# Reviewing an antibody Fv against a Trm112 family protein

This site on a Trm112 family protein from Pseudomonadota mixes exposed hydrophobic side chains with acidic ones, across loops and helices. A binder has to cover the greasy surface without stripping water from charged or backbone groups that it cannot pair.

Target sequence: MSINADLLDIICCPATRLPLKVMPAEQVQTLNRRIEEGTLVGRDGEKLTEPLTEALVTRDGKLAYPVRDGIPVLLEDSGIVLSQLEDAG

Starting Fv: VH: EVQLVQSGAEVKKPGSSVKVSCKASGGSFSIGIYSWVRQAPGQGLEWMGAILPKLGRANYAQKFQGRVTITADESTSTAYMELSSLRSEDTAVYYCARGTITPYTILYWGQGTLVTVSS VL: NFMLTQPHSVSESPGKTVTISCTRSSGKISSRGVQWYQQRPGSAPTTVIYEGNKLPSGVPDRFSGSIDSSSNSASLTISGLKTEDEADYYCQSLSTSRLRYIFGGGTKLTVL

Here is the predicted structure of the unmutated complex.
């Protein structure tokens, strides 16, 4: 699925209001390995259990949001704090 | 300031389909999210699905997957909901609703469209 | 998937304060992802609270929303109750896994 560029111009991070971009597929794969291991949590403290096909990431690279059924999940509590990836490599 | 005006009441036979329209005014149509919510007599509100017109994508509640189609026409600022294979339990008032995208909300409601399914 | 549970009915006298609860069954309740809707008899719903505690234009400030993380619930509080506040009230939140709008079962407020 490809997010319409015009949509990216009108949405933003619900937590920080920073612009969003499409997360590179390699990073999505990194998130999916952590999901499979059961070690990735959202800001709500809940484990992610379903693999991602696509995600959006803030321009500063700190937060990501899943895209599910072609629709970005733009809720503050659904954000993924990407510094988690640094803890496990 | 946004107003949502829905098409008029309909009486349908079981097995048929209904398509309800929702014309939006007073704002940019394409930057909102449009939900369809129904309410059977004496019952609560039940979300059916929503569309993001800018994305051209709809998402549906699992209960309605396969029976409901939600579309949007940017040129007329109109959202549509079509429900097929109607049954008597589909008798309800059908509301369209518009909200923001970041975060997803509902802020404006249409007046509702009564659909009666009877044999 | 989760449910939002509301009391079936509440009642209170004019001028008093009422609180309507909305408890999420599983997973953490969203701090800014809760809306509240008022539906007077025979009318379409109207939004009275969005994003947890924000008031749309035209909604009086005697309406307020709050979140209690320890009970995993949201609350709608209406102070200075008026007879026109007699209505059904619905809470609503979003699934964190996918775009789904989840509604509570509704609460009938009677103003005695």
């Amino acid at each position: 699925m490809s997010i319409n560029a015009d949509l990216l111009d009108i949405i933003c991070c619900p937590a920080t209001r920073l612009p969003l971009k499409v997360m590179p597929a390699e990073q999505v794969q990194t998130l999916n390995r952590r999901i499979e291991e059961g070690t990735l949590v959202g800001r709500d403290g809940e484990k992610l259990t379903e693999p991602l096909t696509e995600a959006l990431v803030t321009r500063d690279g700190k937060l990501a949001y899943p895209v599910r059924d072609g629709i970005p999940v733009l809720l503050e509590d659904s954000g993924i704090v990407l510094s988690q990836l640094e803890d496990a490599g | 300031e946004v107003q949502l005006v829905q098409s008029g009441a309909e009486v349908k036979k079981p097995g048929s389909s209904v398509k309800v329209s929702c014309k939006a005014s007073g704002g940019s149509f394409s930057i909102g999210i449009y939900s369809w919510v129904r309410q059977a007599p004496g019952q609560g509100l039940e979300w059916m699905g929503a569309i993001l017109p800018k994305l051209g994508r709809a998402n549906y509640a699992q209960k309605f997957q396969g029976r409901v189609t939600i579309t949007a026409d940017e040129s007329t600022s109109t959202a549509y909901m079509e429900l097929s294979s109607l049954r008597s339990e589909d008798t309800a008032v059908y509301y369209c609703a518009r909200g923001t995208i970041t975060p997803y909300t509902i802020l404006y409601w249409g007046q509702g469209t009564l659909v009666t399914v009877s044999s | 998937n989760f449910m939002l549970t509301q009391p079936h009915s509440v009642s209170e006298s004019p001028g008093k304060t009422v609180t309507i609860s909305c408890t999420r069954s599983s997973g953490k309740i969203s701090s800014r992802g809760v809306q509240w809707y008022q539906q007077r008899p025979g009318s379409a719903p109207t939004t009275v609270i969005y994003e947890g505690n924000k008031l749309p234009s035209g909604v009086p400030d005697r309406f307020s929303g709050s979140i209690d993380s320890s009970s995993n619930s949201a609350s709608l509080t209406i102070s200075g109750l008026k007879t026109e506040d007699e209505a059904d009230y619905y809470c609503q939140s979003l699934s964190t896994s996918r775009l789904r709008y989840i509604f509570g079962g509704g609460t009938k407020l009677t103003v005695l």

All structures and binding outcomes here are computed predictions, with no assay behind them. Numbering is sequential along each chain. Binder residues carry VH or VL, and all others belong to the target. Each variant is built on and compared with the parent sequence, the best design so far.

## VH Lys54 to Ile, VH Tyr104 to Met, VL Ser95 to Asp

VH Lys54 lies against Asp6, Leu7 and Ile10, VH Tyr104 touches Leu74 and hydrogen-bonds to the Pro72 backbone, and VL Ser95 grazes Leu75. In this variant, binding is expected to fall sharply relative to the parent sequence. VH Ile54 misses Ile10, VL Asp95 finds no partner, and VH Met104 cannot donate the hydrogen bond. Any of these may contribute.

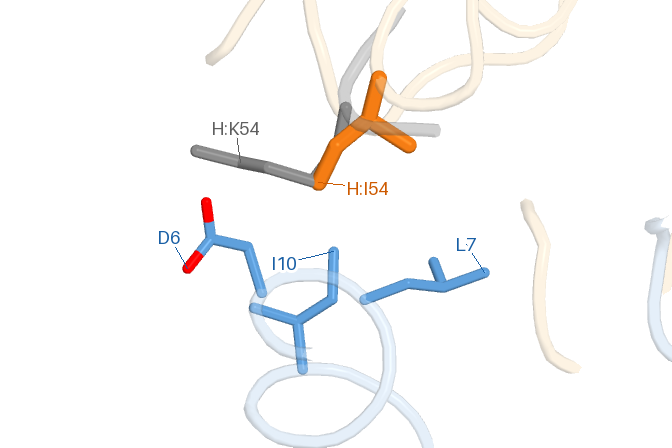
VH Lys54 (gray) to Ile (orange), with target Asp6, Leu7 and Ile10 in blue. Each close-up shows one of several predicted models, with close polar atoms joined by dashes; the text counts only contacts that most of the models share.

## VH Tyr104 to Arg, VL Ser30 to Gly

VH Tyr104 hydrogen-bonds to the Pro72 backbone, and VL Ser30 to Asp77. This variant's engagement with the target likely fades greatly. Its placement on the target is too uncertain for contacts to explain why.

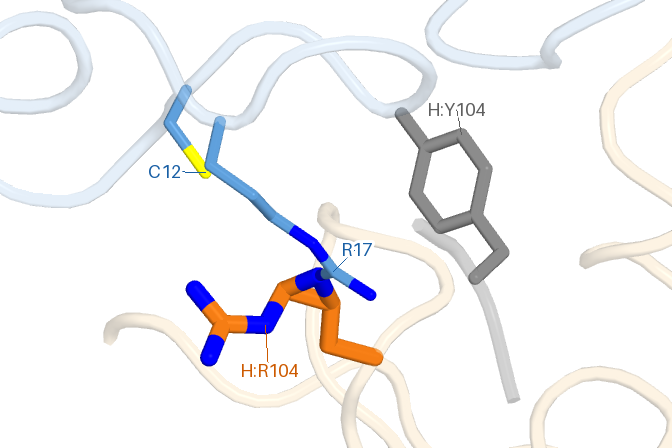
VH Tyr104 to Arg near target Cys12 and Arg17, with the old binder overlaid on the new pose.

## VH Ile31 to Trp, VL Gly27 to Asn

VH Ile31 rests on Ile10, while VL Gly27 has no stable contact. Should these changes be adopted, the target is predicted to be held more weakly. VH Trp31 still meets Ile10 and VL Asn27 reaches Glu46, but the VL Ser31 backbone loses its hydrogen bond to Asp77, a possible cost.

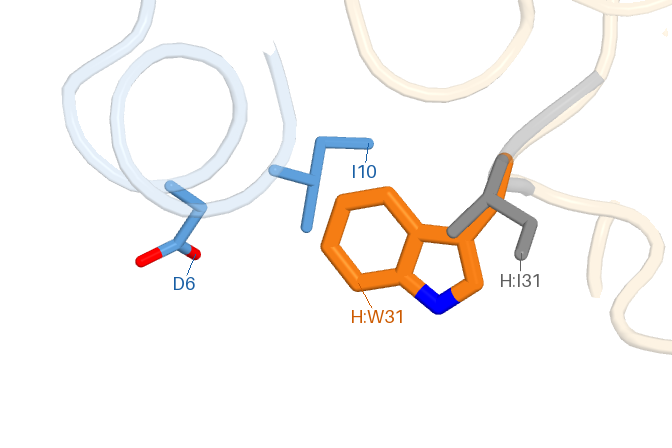
VH Ile31 to Trp beside target Asp6 and Ile10.

## VL Lys28 to Ser, VL Ser97 to Arg

VL Lys28 touches Asp44, and VL Ser97 skims Arg68 and Val73. With these changes, the modelled binder grips the target better, and it becomes the parent sequence. VL Ser28 loses contact, but VL Arg97 forms a salt bridge with Asp44, hydrogen-bonds to the Glu46 and Lys47 backbones, and leans on Leu48. Arginine's reach and multiple donors plausibly suit this acidic loop. Elsewhere, VH Arg57 gains a salt bridge to Glu54, while hydrogen bonds to Asp77 are lost.

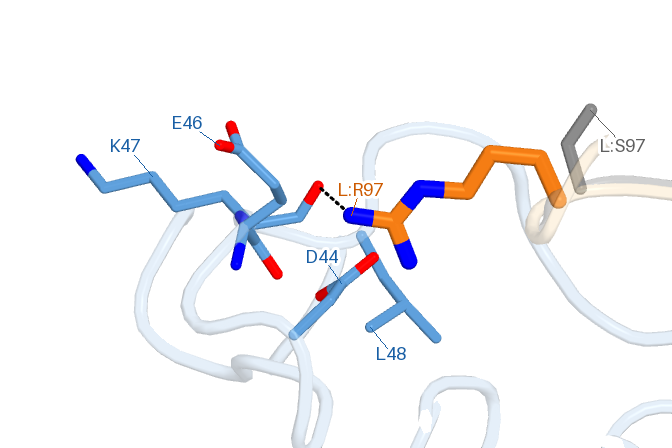
VL Ser97 to Arg among target Asp44, Glu46, Lys47 and Leu48.

## VL Ser95 to Gly, VL Leu99 to Gln

VL Ser95 grazes Leu75, and VL Leu99 covers Ile71. If these changes are made, binding is likely to be much poorer. Neither new residue keeps a stable contact. Polar glutamine may be a poor cover for Ile71, and glycine may loosen CDR-L3.

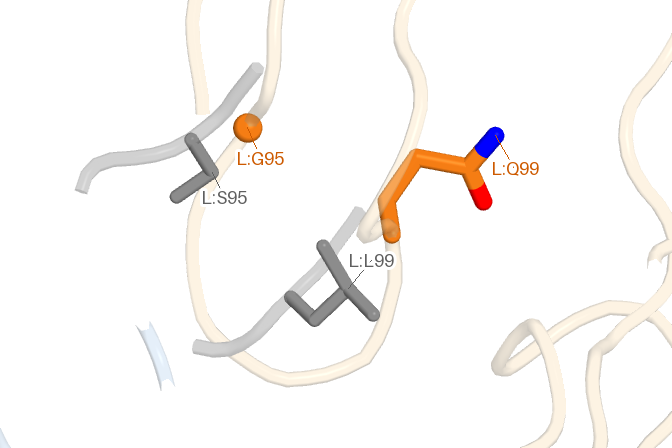
VL Leu99 to Gln and VL Ser95 to Gly, with the old binder overlaid on the new pose.

## VH Tyr104 to Trp, VL Leu99 to Tyr

VH Tyr104 bonds to the Pro72 backbone and lies along Val73 and Leu74, while VL Leu99 meets Ile71. Once both are replaced, binding is expected to decrease steeply. Both new rings contact Ile71, and the Pro72 bond disappears, suggesting that their bulk shifts the fit against this loop.

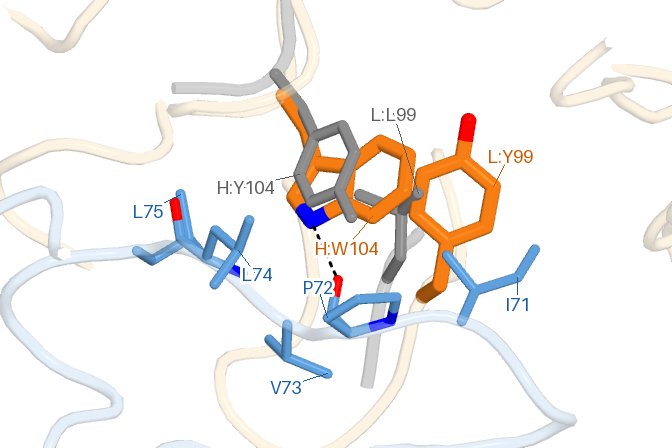
VH Tyr104 to Trp and VL Leu99 to Tyr along target Ile71 through Leu75.

## VH Lys54 to Asp, VL Leu94 to Arg

VH Lys54 contacts Asp6, Leu7 and Ile10, and VL Leu94 sits against Leu75. This variant's predicted engagement fades markedly. VH Asp54 bonds through its backbone to Asn4 but brings negative charge near Asp6, while VL Arg94 sets a charged side chain against nonpolar Leu75. Either mismatch could be responsible.

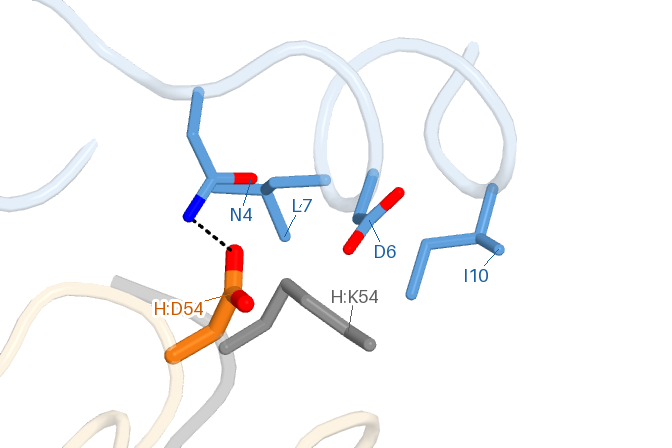
VH Lys54 to Asp near target Asn4, Asp6, Leu7 and Ile10.

## VH Leu52 to Val, VL Arg100 to Lys

VH Leu52 touches Ile71, and VL Arg100 forms a salt bridge with Asp69. Should this pair be adopted, the target will likely be held far more weakly. VH Val52 hardly reaches Ile71, and VL Lys100 loses the bridge. Both changes preserve chemical class, so length and shape probably matter.

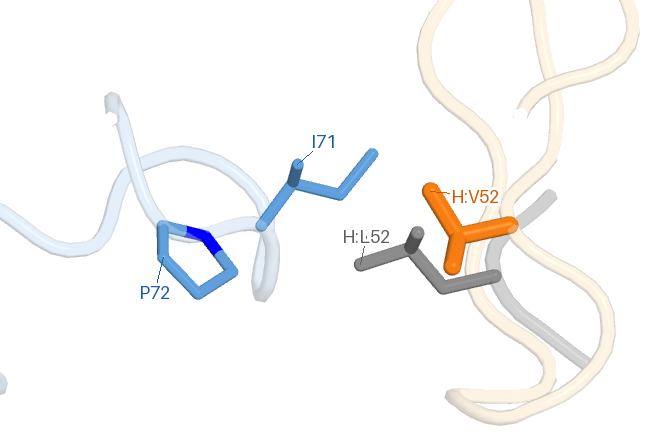
VH Leu52 to Val beside target Ile71 and Pro72.

## VH Thr102 to Val, VL Arg32 to Lys

VH Thr102 contacts Cys12 and Pro14. VL Arg32 pairs with Glu76 and bonds to the Pro14 backbone, but sits near the positive Arg17. With these changes, the binder is predicted to grip better, and both are carried forward. VH Val102 nestles against Ile11 and Pro14, while VL Lys32 keeps the Glu76 bridge without crowding Arg17. Trading a hydroxyl for a methyl on a nonpolar patch may help, as may reduced repulsion.

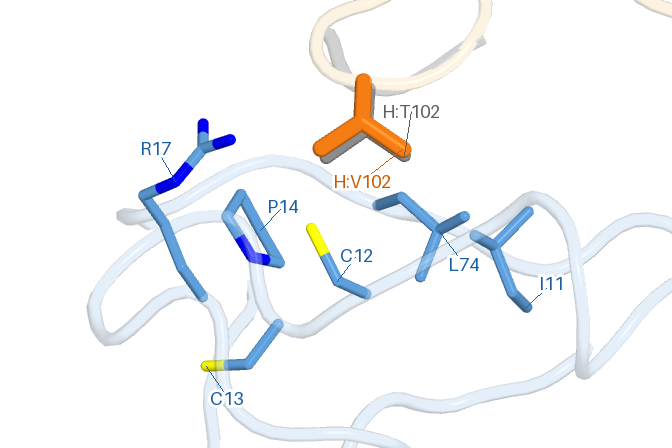
VH Thr102 to Val among target Ile11, Cys12, Pro14 and Leu74.

## VH Ile101 to Leu, VL Ser95 to Asp

VH Ile101 lightly brushes Ile10, Ile11 and Leu74, as VL Ser95 does Leu75. If both are changed, binding is likely to be far poorer. VH Leu101 settles onto Ile11 and Leu74, but CDR-H2 loses contacts with Ile3, Glu54 and Ile71. The unpaired VL Asp95 may also be costly near an acidic surface.

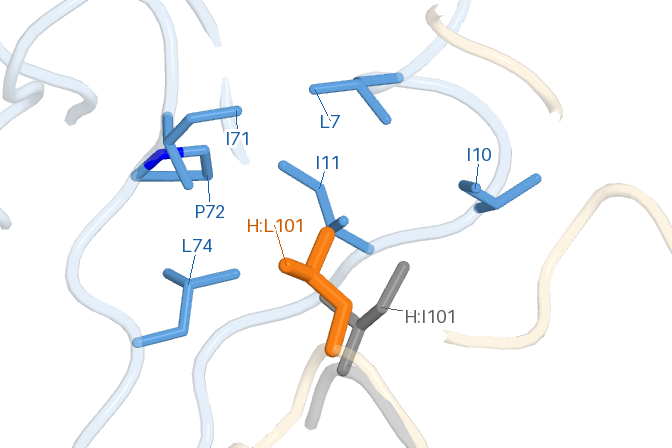
VH Ile101 to Leu near target Ile10, Ile11 and Leu74.

## VH Leu52 to Ile, VH Arg57 to Tyr, VL Arg98 to Lys

VH Leu52 touches Ile71, VH Arg57 engages Glu54 and Gly70, and VL Arg98 bridges to Glu50 and Asp69. For this variant, binding is expected to drop far below that of the parent sequence. No reliable arrangement of the complex emerges, so the cause remains open.

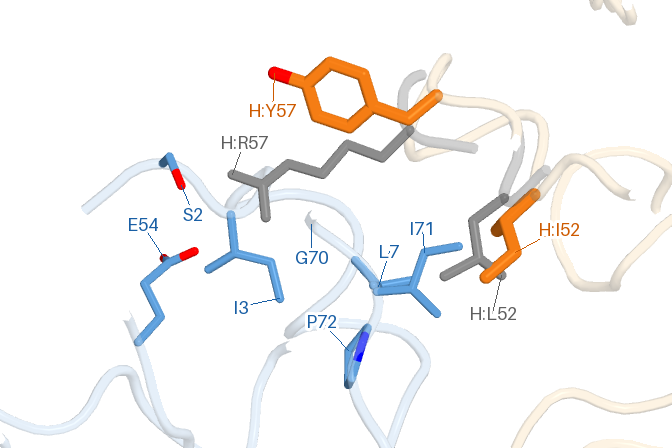
VH Arg57 to Tyr and VH Leu52 to Ile, with target Glu54, Gly70 and Ile71.

## VH Lys54 to Asn, VH Leu55 to His

VH Lys54 spans Asp6, Leu7 and Ile10, and VH Leu55 covers Ile3 and Leu7. This variant's engagement likely weakens severely. VH Asn54 hydrogen-bonds to Asn4, while VH His55 meets the target's N-terminus and takes over Glu54 and Gly70 from VH Arg57. These new polar contacts may not repay the cost of displacing water and earlier partners.

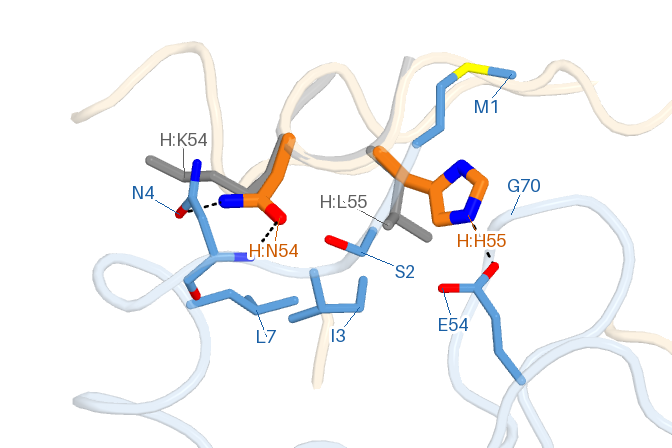
VH Leu55 to His and VH Lys54 to Asn near target Ile3, Asn4 and Glu54, with the old binder overlaid on the new pose.

## VL Leu94 to Val, VL Ser95 to Asp

VL Leu94 rests on Leu75, which VL Ser95 only skims. Should both changes be adopted, the predicted hold on the target is much weaker. Neither replacement makes a lasting contact. Valine is probably too short to reach Leu75, and aspartate again adds a charge with no target partner.

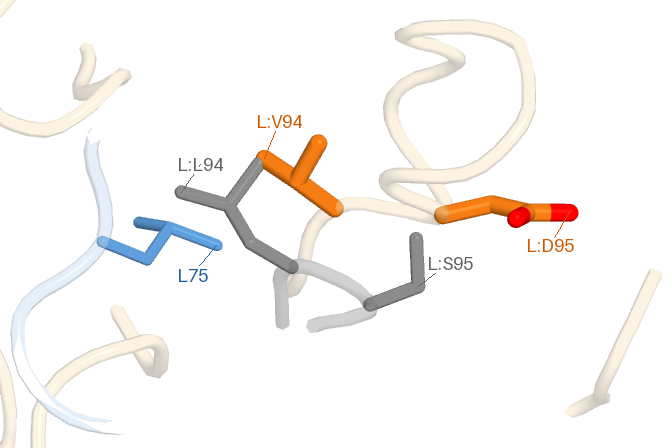
VL Leu94 to Val and VL Ser95 to Asp beside target Leu75.

## VH Arg57 to Lys, VH Pro103 to Gly, VH Tyr104 to Arg

VH Arg57 engages Glu54 and Gly70, VH Pro103 grazes Leu74 and Leu75, and VH Tyr104 lies along Pro72 through Leu74. With these changes, the modelled binder grips better and becomes the parent sequence. VH Lys57 moves onto Ile71, and VH Gly103 makes a backbone-to-backbone hydrogen bond with Leu74. VH Arg104 retains the Pro72 backbone bond while lying against Val73 and Leu75.

Unlike proline, glycine offers a backbone NH and flexibility. That may accommodate VH Arg104, which earlier appeared beside proline in a much poorer variant, though no change here is tested alone.

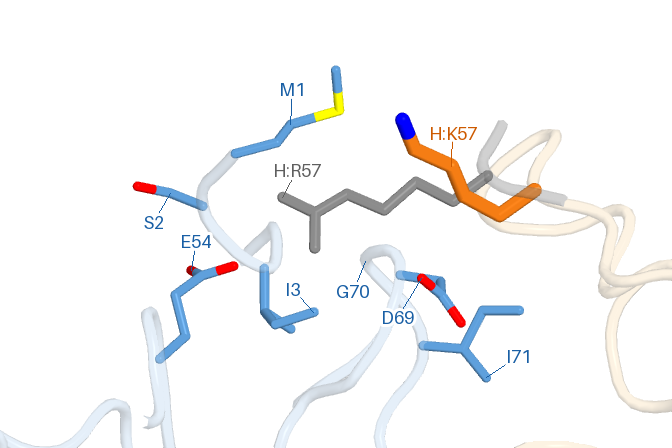
VH Arg57 to Lys near target Glu54, Gly70 and Ile71.

## VH Ile101 to Phe, VL Gly27 to Lys, VL Arg98 to Trp

VH Ile101 brushes Leu7, Ile10, Ile11 and Leu74, VL Gly27 skims Glu46, and VL Arg98 pairs with Glu50 and Asp69. If these changes are made, binding is likely to be much poorer. VH Phe101 contacts Leu7, Ile11 and Pro72, VL Lys27 stays marginal, and VL Trp98 meets Ile71. The added packing probably cannot offset losing the salt bridges and the bond from VH Arg104 to Pro72.

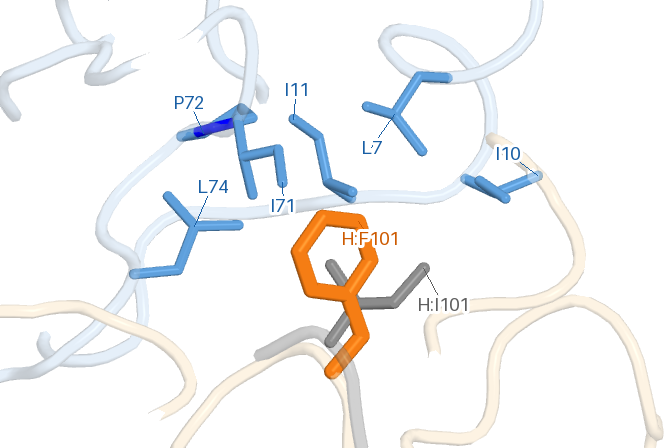
VH Ile101 to Phe among target Leu7, Ile11 and Pro72.

## VH Ile101 to Phe, VL Thr96 to Gln

VH Ile101 makes only light contact, while VL Thr96 touches Asp77 and hydrogen-bonds to Asp44 and Ser78. Once both are replaced, binding is expected to decrease. VH Phe101 reaches Leu7, Ile11 and Leu74, but VL Gln96 keeps only its backbone bond to Ser78. Compact threonine may fit better between the acids, or the ring may disturb VH Lys54, which leaves Leu7.

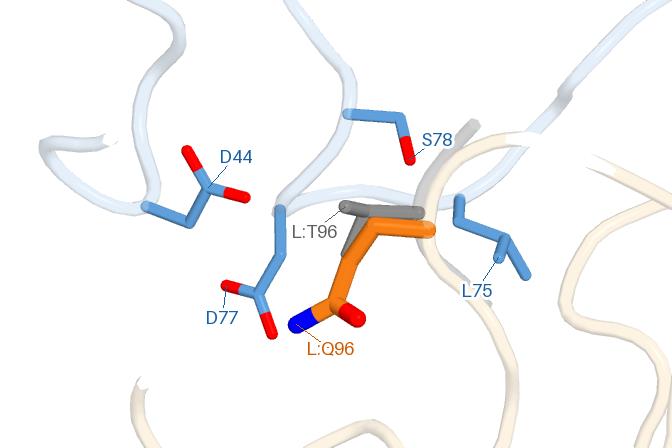
VL Thr96 to Gln near target Asp44, Asp77 and Ser78.

## VH Lys57 to Arg, VH Arg104 to Trp, VL Ser30 to Asn

VH Lys57 touches Ile71, VH Arg104 engages Pro72, Val73 and Leu75, and VL Ser30 hydrogen-bonds to Asp77. This variant's engagement likely fades sharply. VH Arg57 reaches Met1 and Asp69, and VH Trp104 keeps the Pro72 bond, so that bond alone seems insufficient. VL Asn30 merely touches Asp77 and VL Thr96 releases Asp44, losses that may explain the decline.

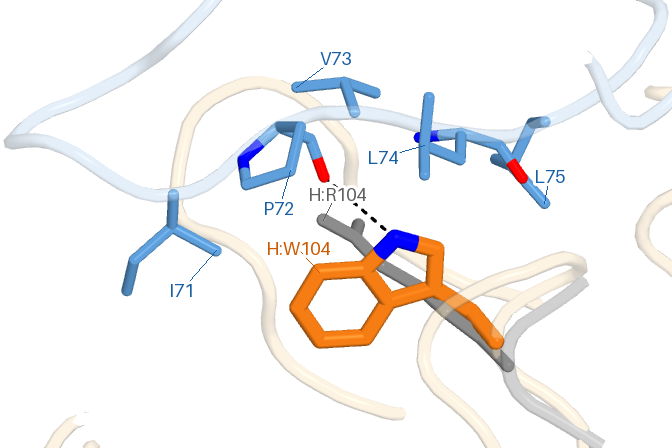
VH Arg104 to Trp along target Ile71 through Leu75.

## The resulting design

The best design carries VH Arg57 to Lys, VH Thr102 to Val, VH Pro103 to Gly, VH Tyr104 to Arg, VL Lys28 to Ser, VL Arg32 to Lys and VL Ser97 to Arg. It is predicted to bind far better than the starting Fv, with a confidently modelled interface.

Final Fv: VH: EVQLVQSGAEVKKPGSSVKVSCKASGGSFSIGIYSWVRQAPGQGLEWMGAILPKLGKANYAQKFQGRVTITADESTSTAYMELSSLRSEDTAVYYCARGTIVGRTILYWGQGTLVTVSS VL: NFMLTQPHSVSESPGKTVTISCTRSSGSISSKGVQWYQQRPGSAPTTVIYEGNKLPSGVPDRFSGSIDSSSNSASLTISGLKTEDEADYYCQSLSTRRLRYIFGGGTKLTVL

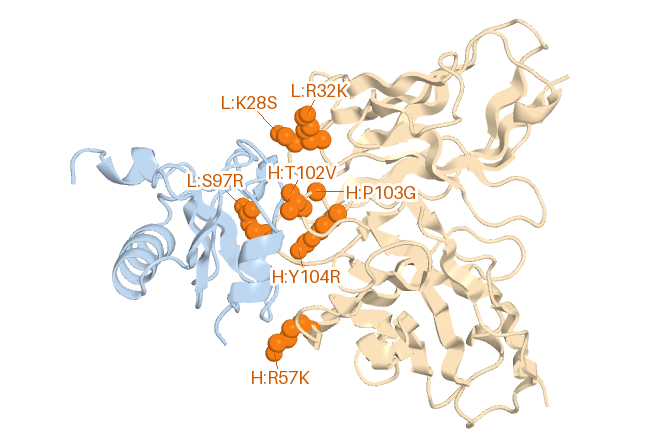
The final complex, with the target pale blue, the binder pale orange and changed side chains as orange spheres.

## What this target wants

The predictions favor aliphatic cover for the hydrophobic surface: VH Ile31 on Ile10, VH Leu55 on Leu7, VH Val102 on Ile11, Pro14 and Leu74, VL Leu94 on Leu75, and VL Leu99 on Ile71. They also favor hydrogen bonds to the backbone of Leu74 and Pro72, supplied by VH Gly103 and VH Arg104 together.

Around the acids, they prefer long cationic side chains, with VL Arg97 at Asp44, VL Arg98 at Glu50 and Asp69, and VH Lys54 beside Asp6. Small hydroxyl residues, VL Ser30 and VL Thr96, add bonds to Asp77 and Asp44.

Because every variant combines changes, the warnings are inferences. The predictions disfavor aspartate at VH position 54 or VL position 95, shortening VH Leu52 or VL Leu94, and adding aromatic bulk at the expense of salt bridges or hydrogen bonds.